Redesigning a nanobody against a WYL domain-containing protein

The target is a WYL domain-containing protein from Pseudomonadota, or possibly one domain of it: MWSDEQKFEVVIKVTNVVAEYFQRRDLIVGQVIEKELIDGGLIISSKVSHKNEILPVVQYWLPHLRIISPENLQQELEAKMKKYLGI

The starting nanobody, numbered sequentially along its chain, is: QVQLVESGGGLVQAGGSLRLSCAASGSIDSDNRMGWYRQAPGKQRELVAAINTRGRIVYADSVKGRFTISRDNAKNTVYLQMNSLKPGDTAVYYCNLWDFTTYDVETYWGQGTQVTVSS

This is the structural model for those sequences.
């Protein structure tokens, strides 16, 4: 046993536009579909040890994934996008 | 608007037990998840246990066999029975609710209750 990594939970909303990709396979480590929304979107969760296990996936699928929790990760993502856009 | 009120925290000796309660009030959808997270100084908030309205339960590996989560759906109240407490369980414990609305999820947090386990 080399280390105990503290994992934290991430909750993500997936729009109906891309939901079928997440239903057909796990695109996020330890992906759990918590709810299928009436419009065809998804609420999913994941346990990760580091934000780098989740942020690249969320960035790849923008604007169809939004981090609901922890809010600081969504805020970090939004700050990166604002810096890129010069706003 | 939803409010979460925790109770049951306190100081206990190692090996002891505590029972936490969290009552949710307000307009809450019939499909939801309630649970407990904890945060020790300098650490990230971590999931301890959660239970949804259909009875699906998850536990952190560090508490399995020692902690038991249950809920009363009619009262929108979740309970955490914490047995065989260890100094490493010392943290602020937060009640959490995921309320699955028609098109989204809304998340709510309690103010937290301190649990201190002395050796």
């Amino acid at each position: 046993m080399w280390s105990d990594e503290q994992k934290f939970e991430v909750v993500i909303k997936v729009t109906n536009v891309v939901a079928e990709y997440f239903q057909r396979r796990d695109l996020i480590v330890g992906q759990v579909i918590e709810k299928e929304l009436i419009d065809g979107g998804l609420i999913i969760s994941s346990k990760v040890s580091h934000k780098n296990e989740i942020l690249p996936v969320v960035q790849y699928w923008l604007p169809h994934l939004r981090i609901i929790s922890p809010e600081n990760l969504q805020q970090e993502l939004e700050a990166k996008m604002k810096k890129y856009l010069g706003i | 608007q939803v409010q979460l009120v925790e109770s049951g925290g306190g100081l206990v000796q190692a090996g002891g037990s505590l029972r936490l309660s969290c009552a949710a009030s307000g307009s809450i959808d019939s499909d939801n998840r309630m649970g407990w997270y904890r945060q020790a100084p300098g650490k990230q908030r971590e999931l301890v246990a959660a239970i949804n309205t259909r009875g699906r339960i998850v536990y952190a590996d560090s508490v399995k066999g020692r902690f038991t989560i249950s809920r009363d759906n009619a009262k929108n109240t979740v309970y955490l029975q914490m047995n065989s407490l260890k100094p490493g369980d010392t943290a602020v414990y937060y009640c959490n609710l995921w309320d699955f609305t028609t098109y989204d999820v809304e998340t709510y947090w309690g103010q937290g209750t301190q649990v201190t386990v002395s050796s």

All structures and outcomes here come from computational predictions of the interface, and none has been measured.

The first mutant, T102G in the binder's CDR3, ranks about level with the starting sequence. Thr102 rests against Ile38 in a target loop, whereas glycine makes a backbone-to-backbone hydrogen bond with that residue. The new bond may simply offset the lost side-chain contact, and the swap is not kept.

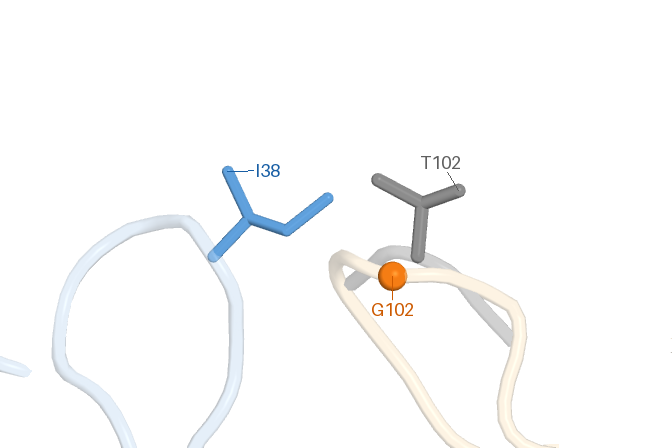
T102G beside target Ile38, with the old side chain in gray, the new one in orange and the target's residues in blue. The close-ups each come from a single predicted structure, whose polar contacts are dashed; the text counts only contacts that most of the models share.

Y103G, one step along CDR3, ranks far worse. The binder's Tyr103 lies against target Asp39 and hydrogen-bonds to the backbone of target Lys13. With glycine, the complex cannot be modelled reliably. Removing the side chain and adding flexibility may leave this part of the loop poorly anchored.

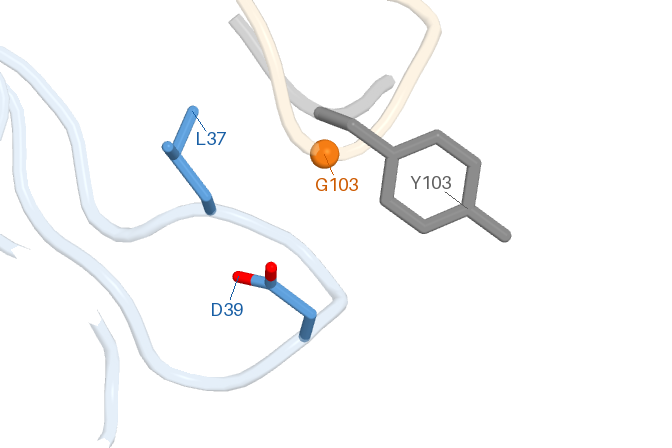
Y103G with target Leu37 and Asp39.

Y103E underperforms in silico. The binder's placement is uncertain, so there are no new contacts to compare with the tyrosine's. One plausible cause is that glutamate brings a negative charge close to the target's Asp39.

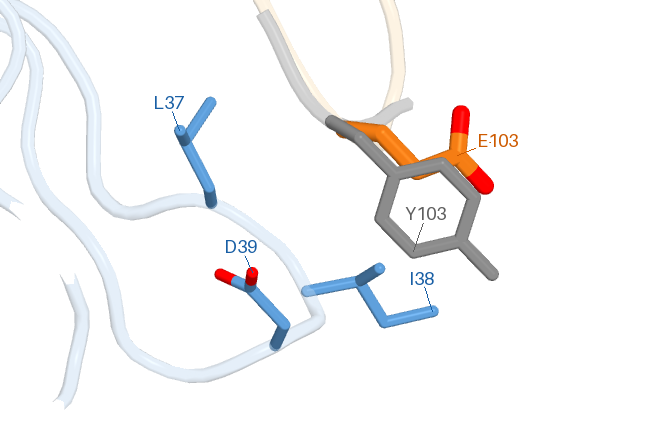
Y103E with target Leu37, Ile38 and Asp39.

With W98M, also in CDR3, predicted affinity rises. The bulky tryptophan touches target Glu9, Val11 and Glu34, while methionine keeps only the hydrophobic contact with Val11. Elsewhere, the binder's Arg33 gains a salt bridge to Glu34 and its Leu47 settles against Glu9. A slimmer, more flexible side chain seems to leave these glutamates more accessible to other partners. This mutant becomes the parent sequence, the base for further swaps.

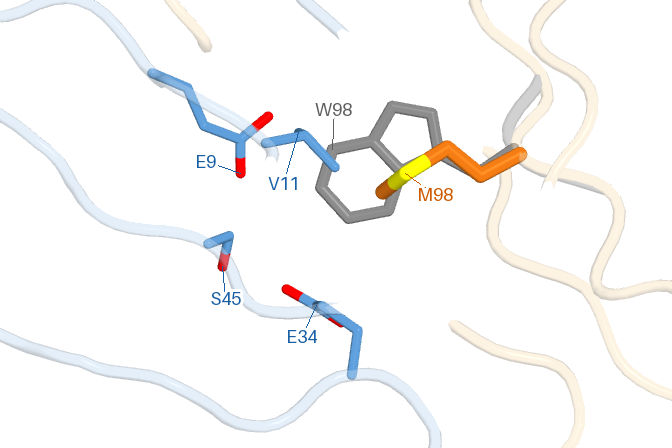
W98M with target Glu9, Val11, Glu34 and Ser45.

R33H, in CDR1, ranks worse than the new parent sequence. Arginine forms salt bridges with target Glu9 and Glu34, but the shorter, mostly neutral histidine manages only a hydrogen bond to Glu34. The nanobody shifts, picking up contacts with target Ser45 and Lys47 while its Tyr37 and Leu47 leave Glu9 and its Tyr103 loses the bond to Lys13. Arginine's link between the glutamates probably helps hold the whole binder in register.

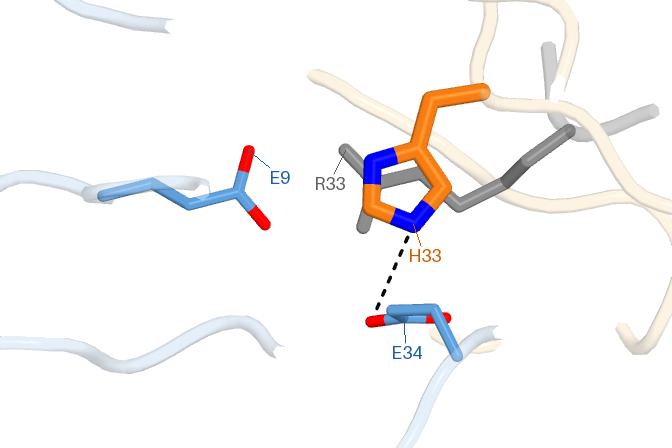
R33H with target Glu9 and Glu34.

V105Y, in CDR3, is predicted to destabilize the complex. Valine sits against the hydrophobic target residues Ile43 and Ile68. Tyrosine touches these too and reaches Lys13, but the binder moves. Its Arg54 gains a hydrogen bond to the backbone of target Glu34, while the Arg33 salt bridge to Glu34, the Tyr37 bond to target Glu9 and the Glu46 contact with target Gln6 all disappear. The ring looks too large to fit without disturbing the rest.

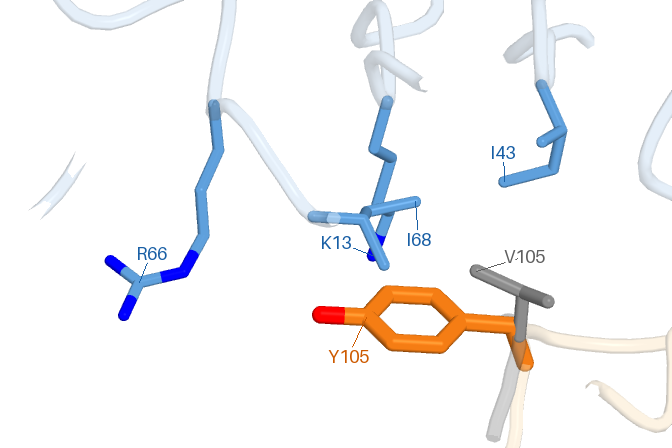
V105Y with target Lys13, Ile43, Arg66 and Ile68.

F100L ranks far worse. In the parent sequence, this CDR3 phenylalanine lies across target Glu34, Lys35 and Ile43, and the leucine mutant yields no dependable model of the complex. Leucine is also hydrophobic, but it may lack the broad, flat face needed to cover Ile43 and the carbon stems of the charged residues.

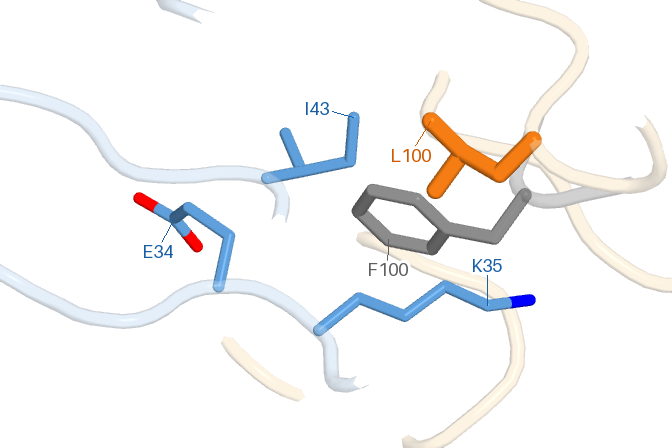
F100L with target Glu34, Lys35 and Ile43.

For D104E, in CDR3, predicted affinity falls sharply. The aspartate nestles against target Lys13 and forms salt bridges with it and with target Arg66. Glutamate carries the same charge, yet the prediction fails to settle on a binding mode. Its extra methylene may put that charge in the wrong place, though no contacts are available to confirm this.

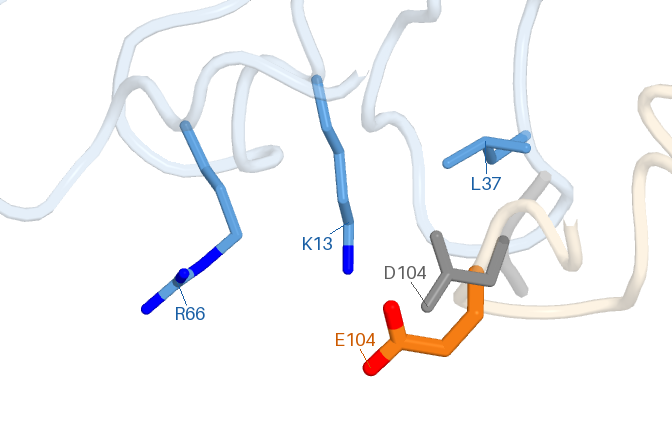
D104E with target Lys13, Leu37 and Arg66.

T107I, toward the end of CDR3, outperforms the parent sequence in silico. Threonine only grazes target Ile68, whereas isoleucine makes full contact with both Ile68 and Val11. The binder's Met98 also reaches target Glu34, although its Thr102 slips from target Ile38. Replacing a hydroxyl with a larger nonpolar group plausibly buries more of this hydrophobic strand surface. The parent sequence now carries W98M+T107I.

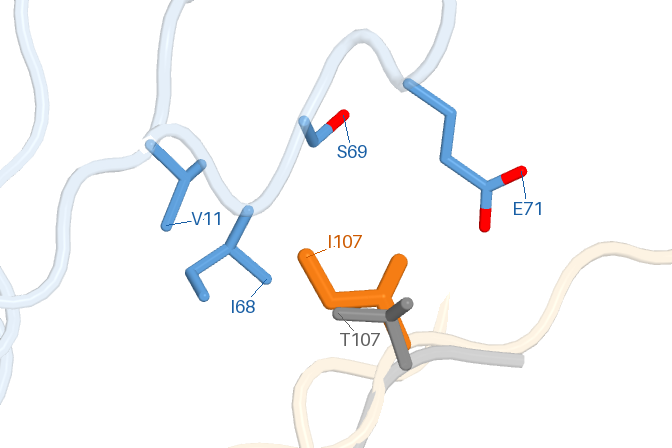
T107I with target Val11, Ile68, Ser69 and Glu71.

R33K ranks far worse. Like arginine, lysine forms salt bridges with target Glu9 and Glu34, and it also leans against Glu34. The binder's Met98 loses that glutamate, its Thr102 regains target Ile38, and its Arg54 is no longer close to the like charge of target Lys35. These mixed changes do not explain so large a drop. Arginine's wide guanidinium group may span the glutamates with better geometry than a single amine can.

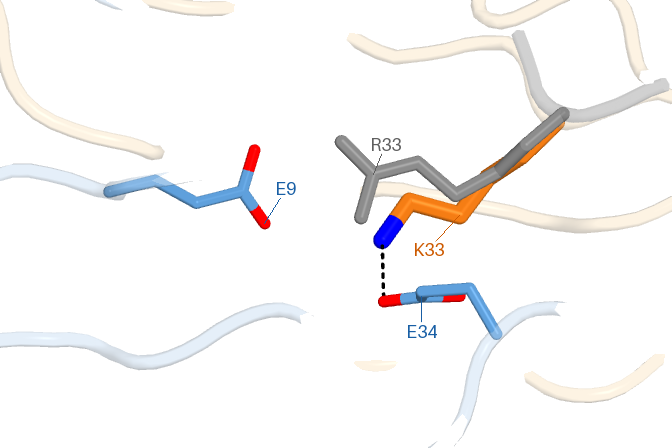
R33K with target Glu9 and Glu34.

F100Y underperforms in silico. Tyrosine keeps the phenylalanine's contacts with target Lys35 and Ile43 but loses Glu34. The binder's Thr102 returns to target Ile38, while its framework residue Gln44 gives up a backbone hydrogen bond to target Gln6. Even an added hydroxyl appears to change how the ring sits.

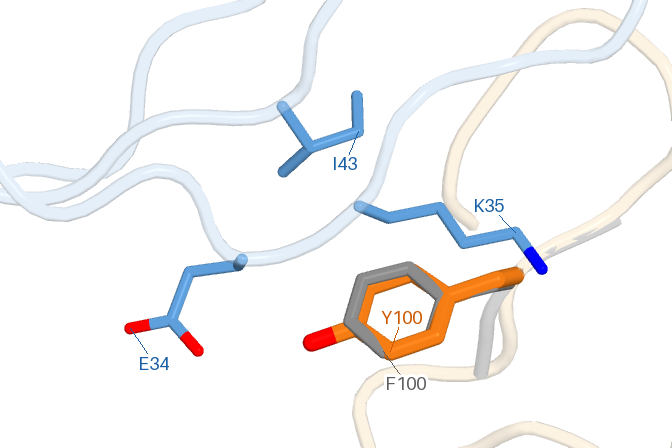
F100Y with target Glu34, Lys35 and Ile43.

V105F is predicted to destabilize the complex severely. Where valine fits against target Ile43 and Ile68, phenylalanine leaves the binder without a trustworthy placement. Taken with the tyrosine mutant, this suggests that the trouble is the bulk of a ring, with or without a hydroxyl.

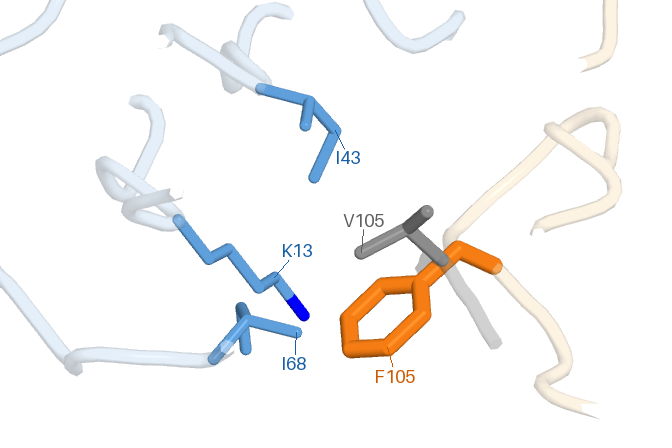
V105F with target Lys13, Ile43 and Ile68.

T102G, this time on the W98M+T107I parent sequence, ranks better. Here the threonine only brushes target Leu37 and Ile38, and glycine again makes its backbone hydrogen bond with Ile38. In the starting sequence that bond came at the price of a real side-chain contact, but now there seems to be little to give up. A swap's value can depend on the swaps around it, and this one is carried forward to give W98M+T102G+T107I.

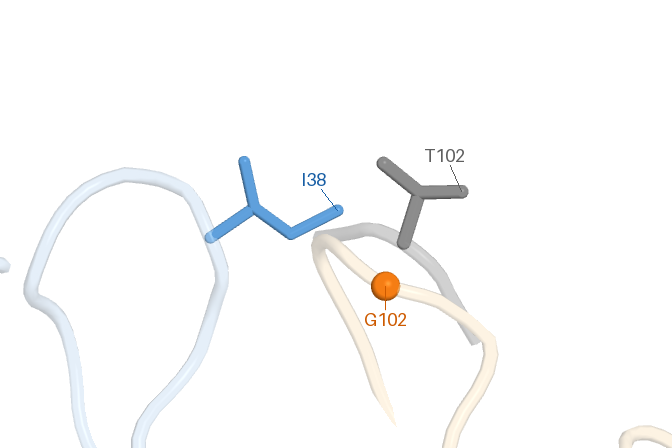
T102G with target Ile38.

Y103T leaves predicted affinity essentially unchanged. Threonine preserves the hydrogen bond to the backbone of target Lys13 and the contact with Asp39, losing only the contact tyrosine now makes with Ile38. An aromatic ring is apparently optional here, although the glycine and glutamate mutants, made on the starting sequence, suggest that an uncharged side chain helps. Tyr103 stays.

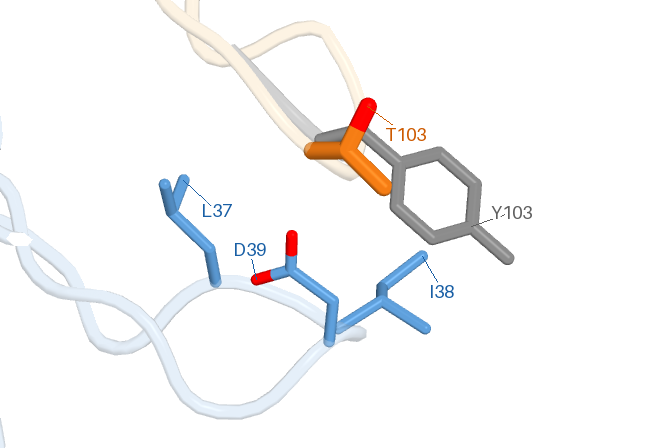
Y103T with target Leu37, Ile38 and Asp39.

D104Q ranks worse. Aspartate's salt bridge and close fit with target Lys13 give way to a neutral hydrogen bond, and the binder's Met98 loses touch with target Glu34. The missing charge probably matters, but since glutamate also fared poorly, aspartate's short reach likely matters too.

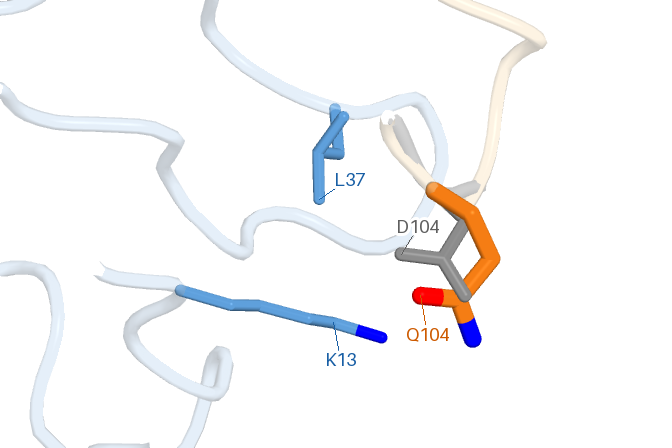
D104Q with target Lys13 and Leu37.

With F100W, predicted affinity falls steeply. Tryptophan holds on to target Lys35 and Ile43 but not Glu34, and the nanobody is displaced. Its Met98 also leaves Glu34, and its framework residues Gln44 and Glu46 part from target Phe8 and Gln6, respectively. The larger ring system seems to lever the binder away from other parts of the site.

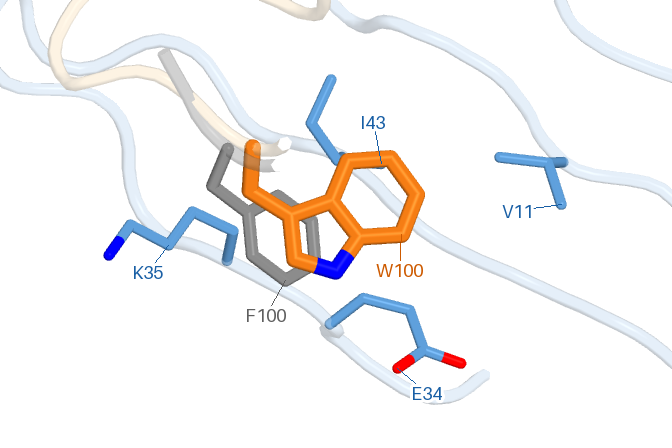
F100W with target Val11, Glu34, Lys35 and Ile43.

F100M underperforms badly in silico. Methionine retains target Glu34 and Lys35 but misses Ile43, and the binder's Tyr103 loses its hold on target Lys13 and Asp39. Of the side chains tried at this position, only phenylalanine is seen to cover Glu34, Lys35 and Ile43 together, which may help keep the rest of CDR3 seated.

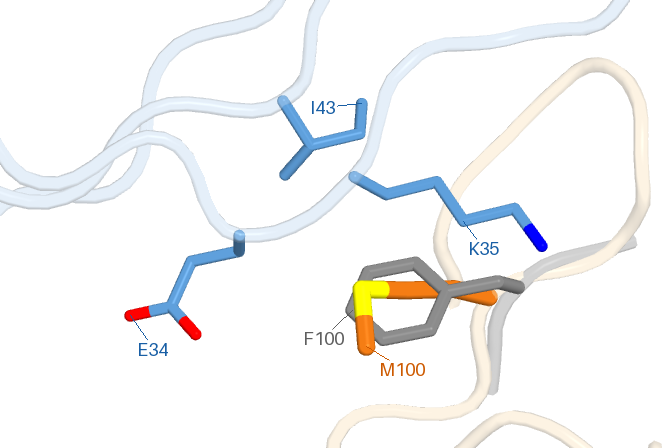
F100M with target Glu34, Lys35 and Ile43.

R56K, in CDR2, ranks about the same as the parent sequence. Arg56 formed a salt bridge with target Glu34 in the starting design, but by now it only skims Val32 and Glu34, and lysine skims Val32 alone. With so little contact at stake, the choice between them seems to matter little, and arginine is retained.

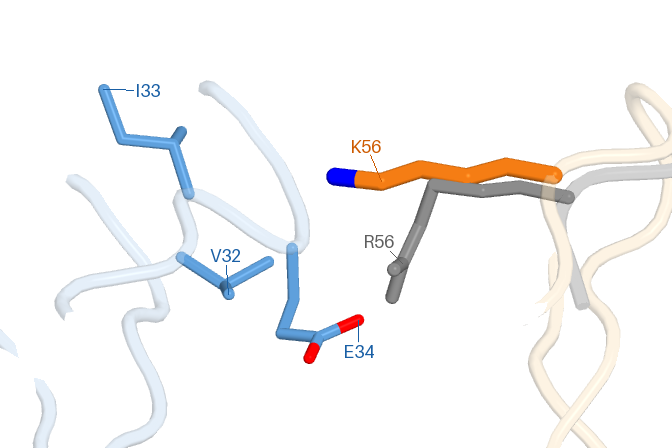
R56K with target Val32, Ile33 and Glu34.

Y103F makes no appreciable difference in silico. Phenylalanine reproduces the tyrosine's contacts with target Ile38 and Asp39, as well as the hydrogen bond to the backbone of Lys13. The hydroxyl therefore looks dispensable, and the parent sequence is left as it is.

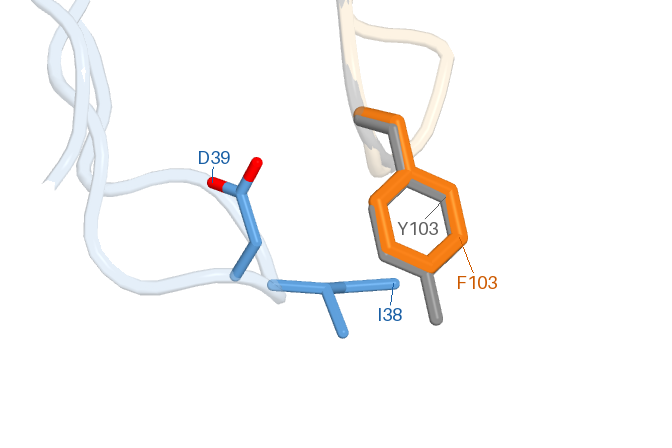
Y103F with target Ile38 and Asp39.

The best design overall is W98M+T102G+T107I, which ranks far better than the starting nanobody and has a confidently predicted interface. Its sequence is: QVQLVESGGGLVQAGGSLRLSCAASGSIDSDNRMGWYRQAPGKQRELVAAINTRGRIVYADSVKGRFTISRDNAKNTVYLQMNSLKPGDTAVYYCNLMDFTGYDVEIYWGQGTQVTVSS

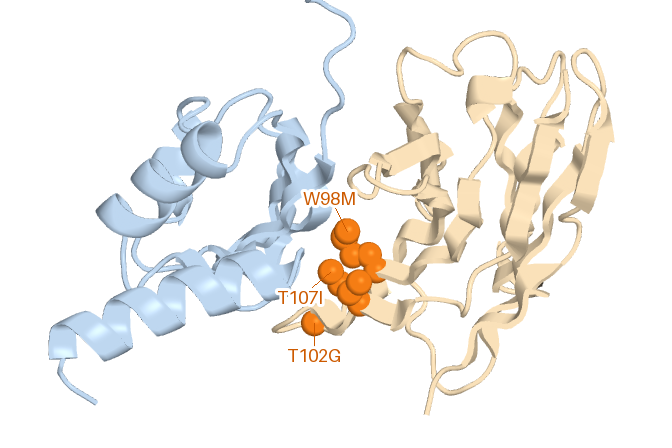
The final complex, with the target in pale blue, the binder in pale orange and the side chains that differ from the start as orange spheres.

Against this target, the predictions favor a CDR3 that covers the hydrophobic strand surface with side chains of closely matched size. That means a slim methionine at binder position 98 over target Val11, isoleucine at 107 against Val11 and Ile68, and a compact valine at 105 against Ile43 and Ile68. Position 100 calls for phenylalanine across target Glu34, Lys35 and Ile43, since aliphatic replacements and larger aromatics all rank worse.

The charged anchors appear just as particular. The predictions favor arginine at binder position 33 between target Glu9 and Glu34, and aspartate at 104 against target Lys13. Binder Asp31 pairs with target Lys35, and framework residues including Tyr37, Gln44, Glu46 and Leu47 cover target Gln6, Phe8 and Glu9, though none of these binder positions was varied.

Beside the target loop that carries Ile38 and Asp39, glycine at binder position 102 is favored once the other two swaps are present. Position 103 accepts tyrosine, phenylalanine or threonine, and position 56 takes either arginine or lysine. The swaps to avoid, according to these predictions, are aromatic rings at 105, glycine or glutamate at 103, and seemingly conservative replacements of Arg33, Phe100 or Asp104, where shape appears to count as much as charge or hydrophobicity.